Nanobody variants against a Pseudomonas DUF7683 domain-containing protein

The target was a DUF7683 domain-containing protein from Pseudomonas.

Target sequence: MTYEVYGIPANSDLAVFETDLPSTVNTETLASIMGWESEEDAFLDYRLTPEQISDIEHLATIELPKELALYLSCHA

Starting nanobody (numbered sequentially along the chain): EVQLVESGGGLVQPGRSLTLSCAASGFTLRFASMGWYRQAPGKQRELVAAIRRDGTDYADSVKGRFTISRDNAKNSIYLQMNSLRPEDTALYYCAATGPDTGYIYWGQGTQVTVSS

Here is the predicted structure of the unmutated complex.
């Protein structure tokens, strides 16, 4: 499974930012960040909190555009 | 206040069909995603089907038999359940991830019982 982050401006329905996350960001490392109770919770898209954004930036060694509403999504 | 209201559960015979509905309210932005989960007695909750921005996902045990769909005008999702089996017996929950938080919102559940 691979993960992506996409970003949507506050007054829009369209993503203007998308990035795939490296394989170091996986279900195991995300479960504690996201508070998932099981692996199957990964099959929803999640609006990221500021703390979750920071944790993902650190884990993936990337910067994310925090002016956007950022969402975590899983690709099978 | 986010609310998810499931309906359409019931007692059905094996091989029959049933449609579950979930109406969502209280969001001021579009949902990030929605899905159906189920929990049988003594088992952990499991994914049945999810609908997201870029697609749908199904548990292997229901592929080809169940179909998730969404009606954005009614802010609702549906689960069409065909060829029902006794092992599909469970409490079915609607789930949604709202626009404001990274948490799952859950409905109260609707019971589906497949028995002869």

All structures and effects on binding were computational predictions, and none was measured.

The first mutant combined Arg52Ser, Gly55Ser and Asp57Glu in CDR2 of the nanobody. Arg52 had formed a salt bridge with target Asp45, rested against Phe43 and Leu44, and hydrogen-bonded to Ser73 and the backbone of Phe43 and Cys74. Nanobody Gly55 had no consistent partner, and Asp57 only grazed target Phe43. Predicted binding was weaker than for the starting design, which remained the template, the best design so far and the basis of the next mutant. No reliable bound arrangement emerged. Loss of the arginine's contacts was a plausible cause, although the three mutations were not separated.

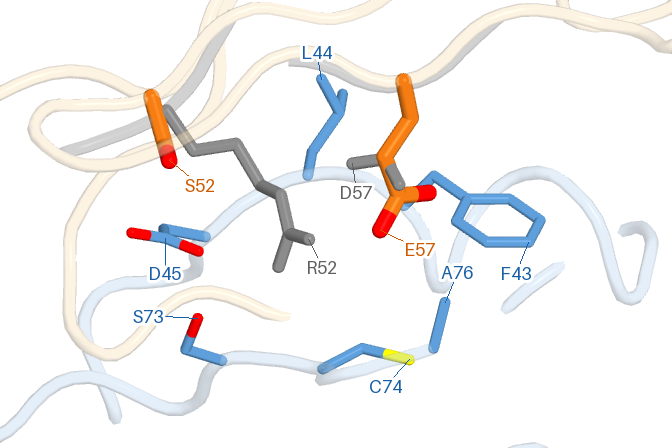
Arg52Ser and Asp57Glu near target Phe43, Asp45 and Cys74, with old side chains in gray, new ones in orange and target residues in blue. Here and below, any dashes link polar atoms that lie close in one sampled model; the text goes by what most predictions agree on, which may be fewer bonds.

The next mutant joined Arg52Ser to Arg30Tyr in CDR1 and Arg53Lys in CDR2. Arg30 had lain against target Asp13, while Arg53 had touched target Tyr6 and formed salt bridges with Glu4 and Glu18. The combination underperformed in silico and was set aside. Its position on the target was uncertain, but removing two positive charges probably suited this acidic surface poorly.

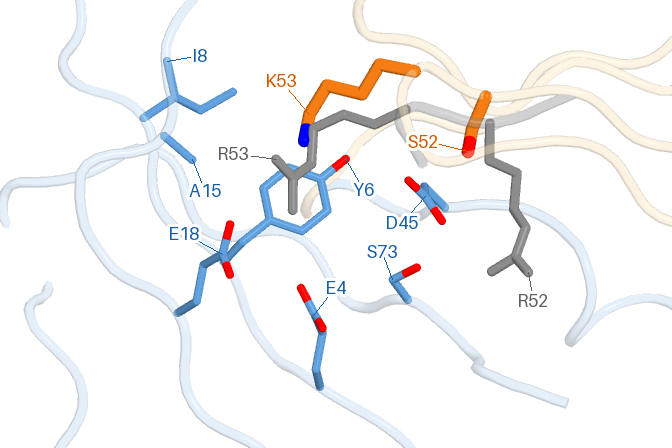
Arg52Ser and Arg53Lys with target Glu4, Tyr6, Glu18 and Asp45.

Asp54Tyr replaced a CDR2 aspartate that sat close to another negative charge, target Glu4. Predicted binding was stronger, and the mutant became the template. The new ring lay against target Tyr6, so the benefit may have come from relieving charge repulsion, adding an aromatic contact, or both.

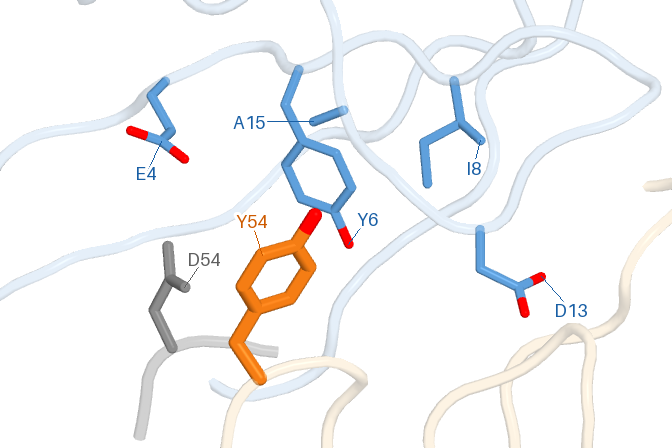
Asp54Tyr with target Glu4, Tyr6 and Ala15.

Ser33Trp altered a CDR1 serine that touched target Leu44 and Asp45 and hydrogen-bonded to the Asp45 backbone. In silico, this mutant underperformed by a wide margin and was dropped. It could not be placed reliably on the target. A serine so near the target's main chain probably left no room for an indole ring, and its hydroxyl was lost as well.

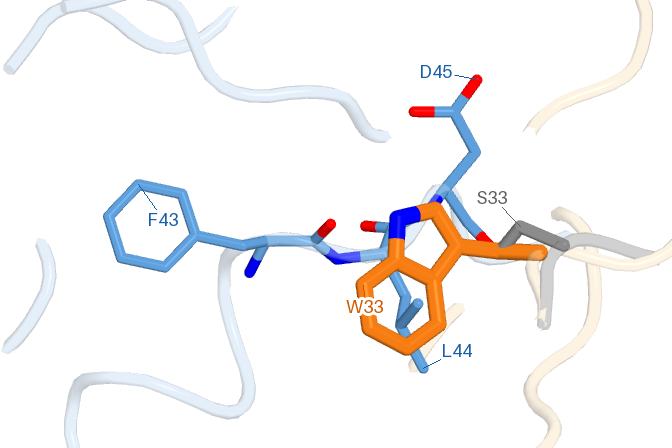
Ser33Trp beside target Phe43, Leu44 and Asp45.

In CDR3, Ile104Arg put a charged residue where isoleucine had made a hydrophobic contact with target Leu44. The result was weaker predicted binding, and Ile104 was retained. The arginine still reached Leu44 and added a salt bridge to target Asp41 and a hydrogen bond to Tyr46, so the contacts alone did not explain the decline. Possibly these bonds failed to repay the cost of partly shielding a charge from water.

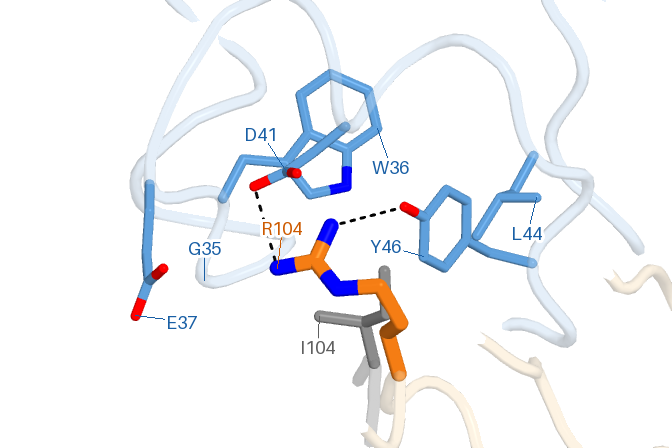
Ile104Arg among target Asp41, Leu44 and Tyr46.

Leu29Val in CDR1 was paired with Asp57Leu in CDR2. Neither original residue had a persistent target contact in the template. The pair outperformed it in silico, and both mutations were carried forward. Leu57 settled against target Phe43, Val29 made no regular contact, and nanobody Tyr54 gained a hydrogen bond to the backbone of target Ala15. Placing a nonpolar side chain beside the phenyl ring seemed the likeliest explanation, although an indirect contribution from Val29 could not be excluded.

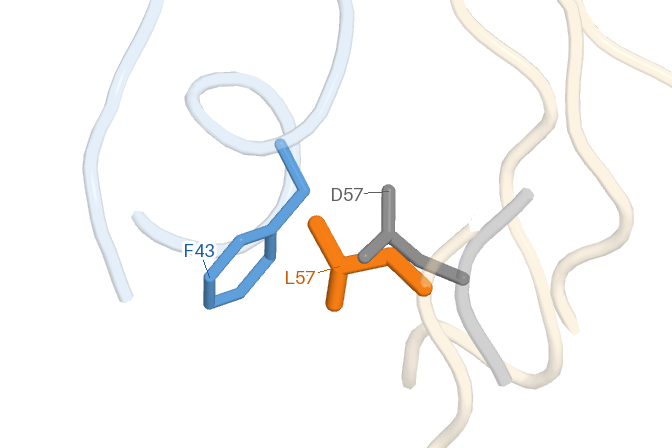
Asp57Leu next to target Phe43.

Arg52Trp exchanged the CDR2 arginine, which in this template touched target Leu44, paired with Asp45, and hydrogen-bonded to Ser73 and the Cys74 backbone. Predicted binding was far weaker, and the template was kept. No dependable binding geometry was obtained. Tryptophan offered bulk but presumably could not replace the charge and multiple hydrogen-bond donors of the guanidinium group.

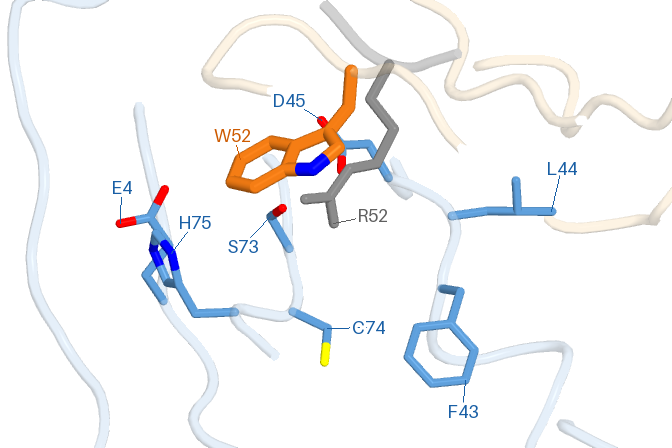
Arg52Trp with target Asp45, Ser73 and Cys74.

Ser33Thr added a methyl group to the CDR1 serine lying against target Leu44 and Asp45. The mutant greatly underperformed in silico and was discarded. Its contacts could not be assigned with confidence. Because threonine kept a hydroxyl, the result suggested a site so tight that even a small branch crowded it or misdirected the hydrogen bond.

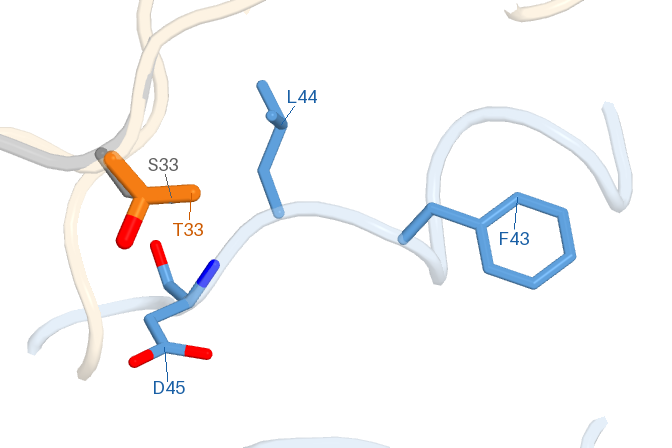
Ser33Thr beside target Phe43, Leu44 and Asp45.

Arg52Ser was then made alone, shortening the side chain that reached target Asp45, Ser73 and Cys74. Binding was predicted to be much weaker, so the arginine stayed. The complex was poorly defined, and serine was probably too short to reach the same partners, besides lacking the charge. This supported a role for Arg52Ser in the first two mutants, although those were built on a different template.

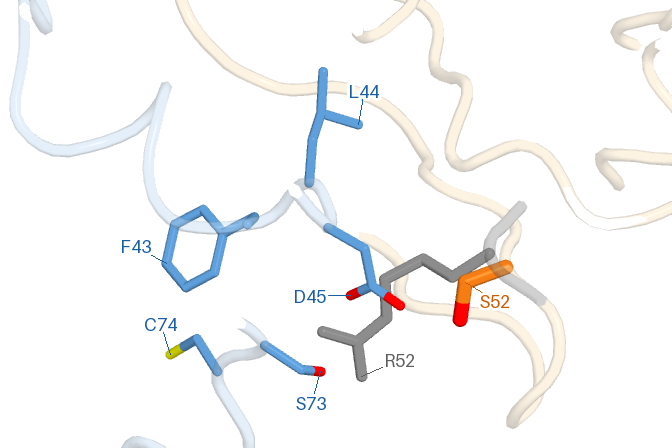
Arg52Ser with target Leu44, Asp45, Ser73 and Cys74.

Arg52Ala reduced the same side chain, the partner of target Asp45, to a methyl group. It too underperformed heavily in silico and was not kept. Again there was no trustworthy placement. With aromatic, small polar and small nonpolar replacements all faring badly, the position appeared to need arginine's combination of reach, charge and hydrogen bonding.

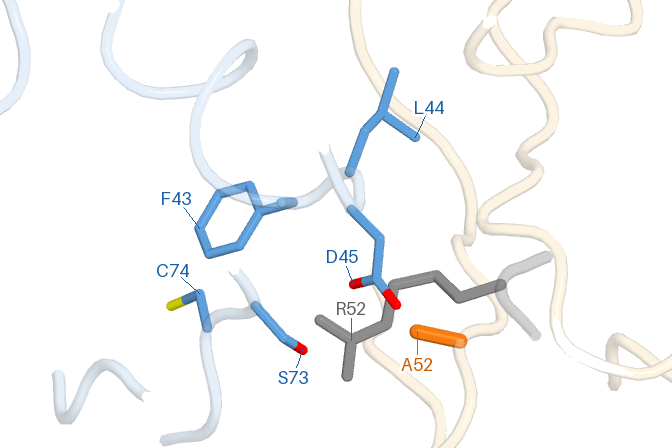
Arg52Ala with target Leu44, Asp45, Ser73 and Cys74.

Ala50Gly removed a CDR2 methyl group that made only glancing contact with target Phe43 and Leu44. Predicted binding weakened, and the template was unchanged. The glycine had no lasting contact, and nanobody Arg53 no longer rested on target Tyr6. The methyl may have filled a small gap, or the more flexible glycine may have loosened CDR2.

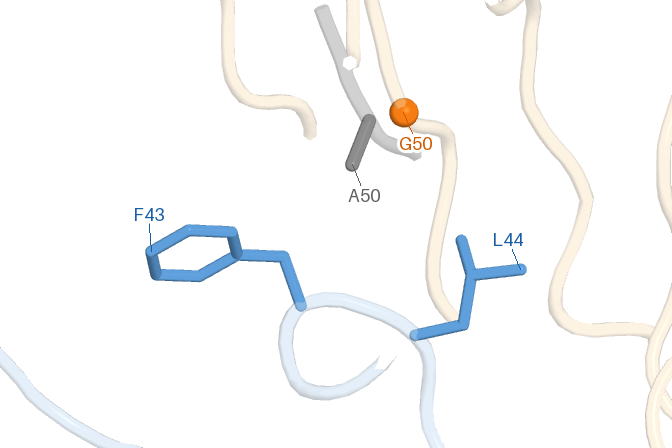
Ala50Gly near target Phe43 and Leu44.

Ser33Asn and Arg52Gln introduced amides at the two positions that bonded to target Asp45, one through its backbone and the other through its carboxylate. Far weaker binding was predicted, and neither mutation was retained. The mutant had no well-defined position on the target. Asparagine was plausibly too large and glutamine lacked the charge, in line with the single mutants, but their shares of the loss were unknown.

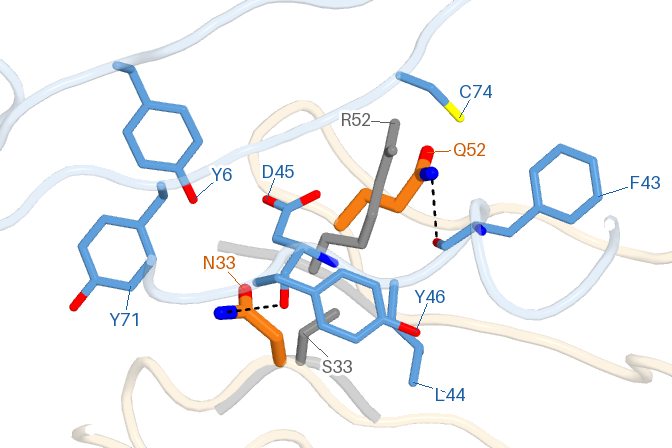
Ser33Asn and Arg52Gln with target Leu44, Asp45, Tyr71 and Cys74.

Leu57Gln in CDR2 was combined with Ala96Val and Gly102Ile in CDR3. Leu57 had contacted target Phe43, Ala96 had no stable partner, and Gly102 had shared a main-chain hydrogen bond with target Arg47. This mutant underperformed severely in silico and was dropped. Its interface could not be modelled reliably. A more polar residue beside Phe43, or distortion of CDR3 by two branched side chains, could have been responsible.

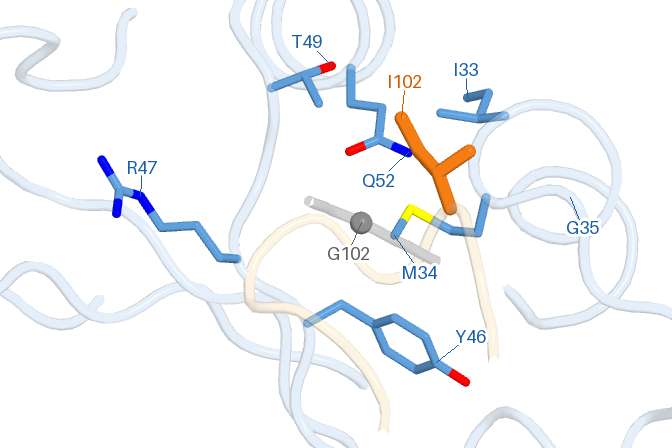
Gly102Ile near target Tyr46, Arg47 and Thr49.

Gly98Thr added a side chain at a CDR3 position that only brushed target Arg47. The mutant outperformed the template in silico and replaced it. Thr98 itself still made little contact. However, the backbone of nanobody Pro99 gained a hydrogen bond to target Tyr71, while Gly102 lost its bond to target Arg47. The effect was therefore probably indirect, with threonine favoring a different loop shape.

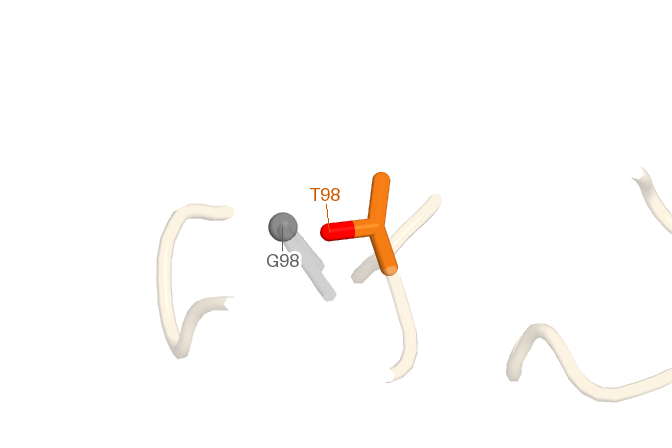
Gly98Thr in the nanobody, with no target residue close enough to be drawn.

Phe31Arg, Tyr54Arg and Tyr103Pro changed one residue in each CDR. Phe31 had touched target Asp13, Tyr54 had lain against target Tyr6 and Ala15 and bonded to the Ala15 backbone, and Tyr103 had no consistent contact. Predicted binding was stronger, and all three mutations entered the template. Arg31 formed a salt bridge with target Asp13 and a hydrogen bond with Tyr71, while Arg54 paired with target Glu4 and touched His75. Pro103 found no regular partner. Elsewhere, Arg53 regained its salt bridge to target Glu18 but gave up contacts with Ile8 and Asp13, Ile104 reached target Asp41 and Tyr46, and Arg52 lost its bond to target Ser73. A better match to the acidic surface was a likely reason, although no single mutation could be credited.

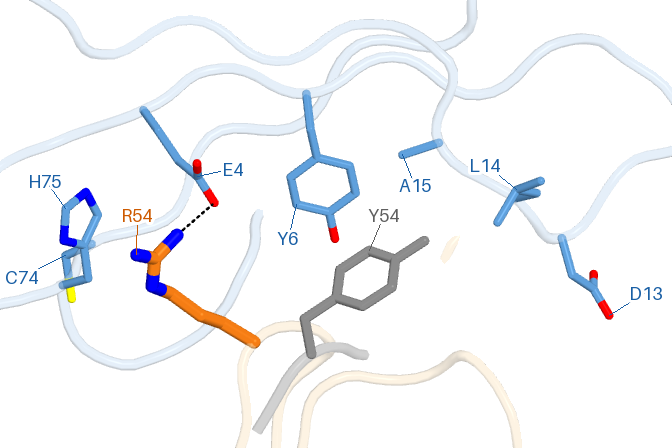
Tyr54Arg with target Glu4, Tyr6, Ala15 and His75.

Pro99Trp and Asp100Lys altered neighboring CDR3 residues. The Pro99 backbone had hydrogen-bonded to target Arg47 and Tyr71, whereas Asp100 only skimmed that arginine. In silico the double mutant underperformed, and it was not carried forward. Trp99 kept the bond to target Tyr71 and leaned on its ring but lost the bond to Arg47, which Lys100 scarcely reached. Nanobody Thr101 gained contacts with target Arg47 and Thr49, and framework Arg45 formed a salt bridge with target Asp41. These additions did not account for the outcome. The lost bond, the loss of proline's rigidity or a positive charge near Arg47 may have outweighed them.

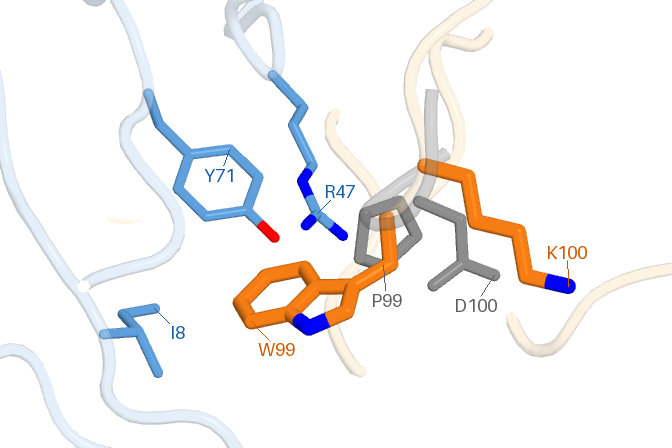
Pro99Trp and Asp100Lys with target Ile8, Arg47 and Tyr71.

Arg31Phe, Arg52Ala and Ile104Glu were made together. Arg31 had engaged target Asp13 and Tyr71, Arg52 had contacted target Asp45 and the Cys74 backbone, and Ile104 had sat against target Asp41, Leu44 and Tyr46. Predicted binding was much weaker, leaving the template in place. No credible bound structure resulted. Arg52Ala had already been very damaging alone, and removing the Asp13 salt bridge or placing a carboxylate near Asp41 may have added to the loss.

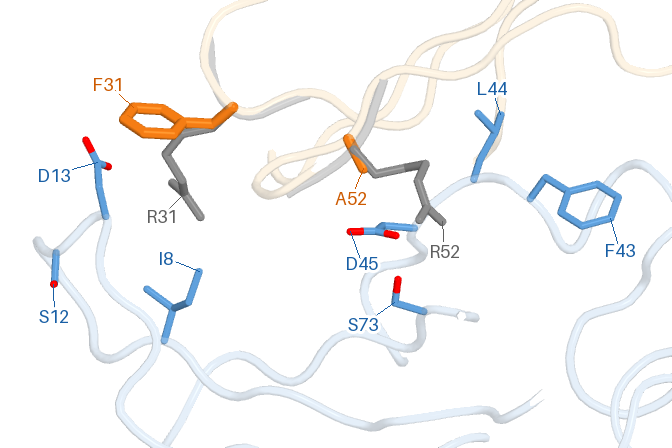
Arg31Phe and Arg52Ala with target Asp13, Leu44, Asp45 and Ser73.

The best design of the series carried Leu29Val, Phe31Arg, Asp54Arg, Asp57Leu, Gly98Thr and Tyr103Pro. It far outperformed the starting nanobody in silico, and its interface was predicted with confidence.

Best design: EVQLVESGGGLVQPGRSLTLSCAASGFTVRRASMGWYRQAPGKQRELVAAIRRRGTLYADSVKGRFTISRDNAKNSIYLQMNSLRPEDTALYYCAATTPDTGPIYWGQGTQVTVSS

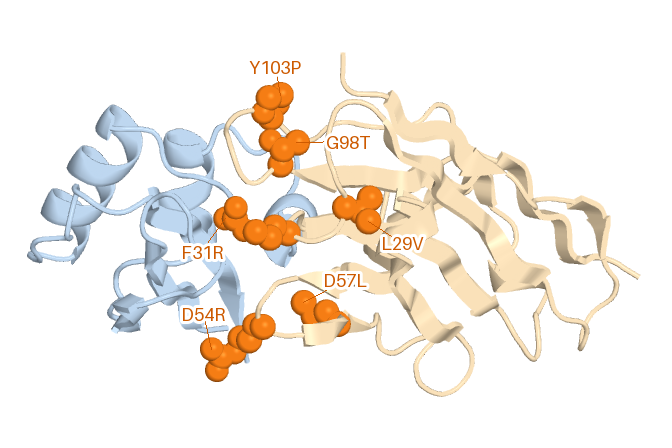
The whole final complex, with the target in pale blue, the nanobody in pale orange and side chains differing from the start as orange spheres.

Overall, the predictions favored a binder fitted closely around target Phe43 to Tyr46. The clearest requirements were nanobody Ser33, small enough to bond to the backbone of target Asp45, and Arg52, long enough to reach target Asp45 and Cys74. Around these, nonpolar side chains were preferred, with Leu57 on target Phe43, Ile104 on target Leu44 and Tyr46, and alanine over glycine at position 50. Nanobody Thr97 contacted the same stretch, and framework Tyr37 and Leu47 bonded to target Glu40, but these three were never varied.

At the acidic target residues Glu4, Asp13 and Glu18, the predictions favored positive partners, supplied by nanobody arginines 30, 31, 53 and 54, although the evidence came from combined mutations. In CDR3 they favored Thr98 beside Pro99, whose backbone bonded to target Arg47 and Tyr71. They argued against enlarging Ser33, replacing Arg52, leaving an acid at position 54 or putting a charge at position 104, even one that formed an additional salt bridge.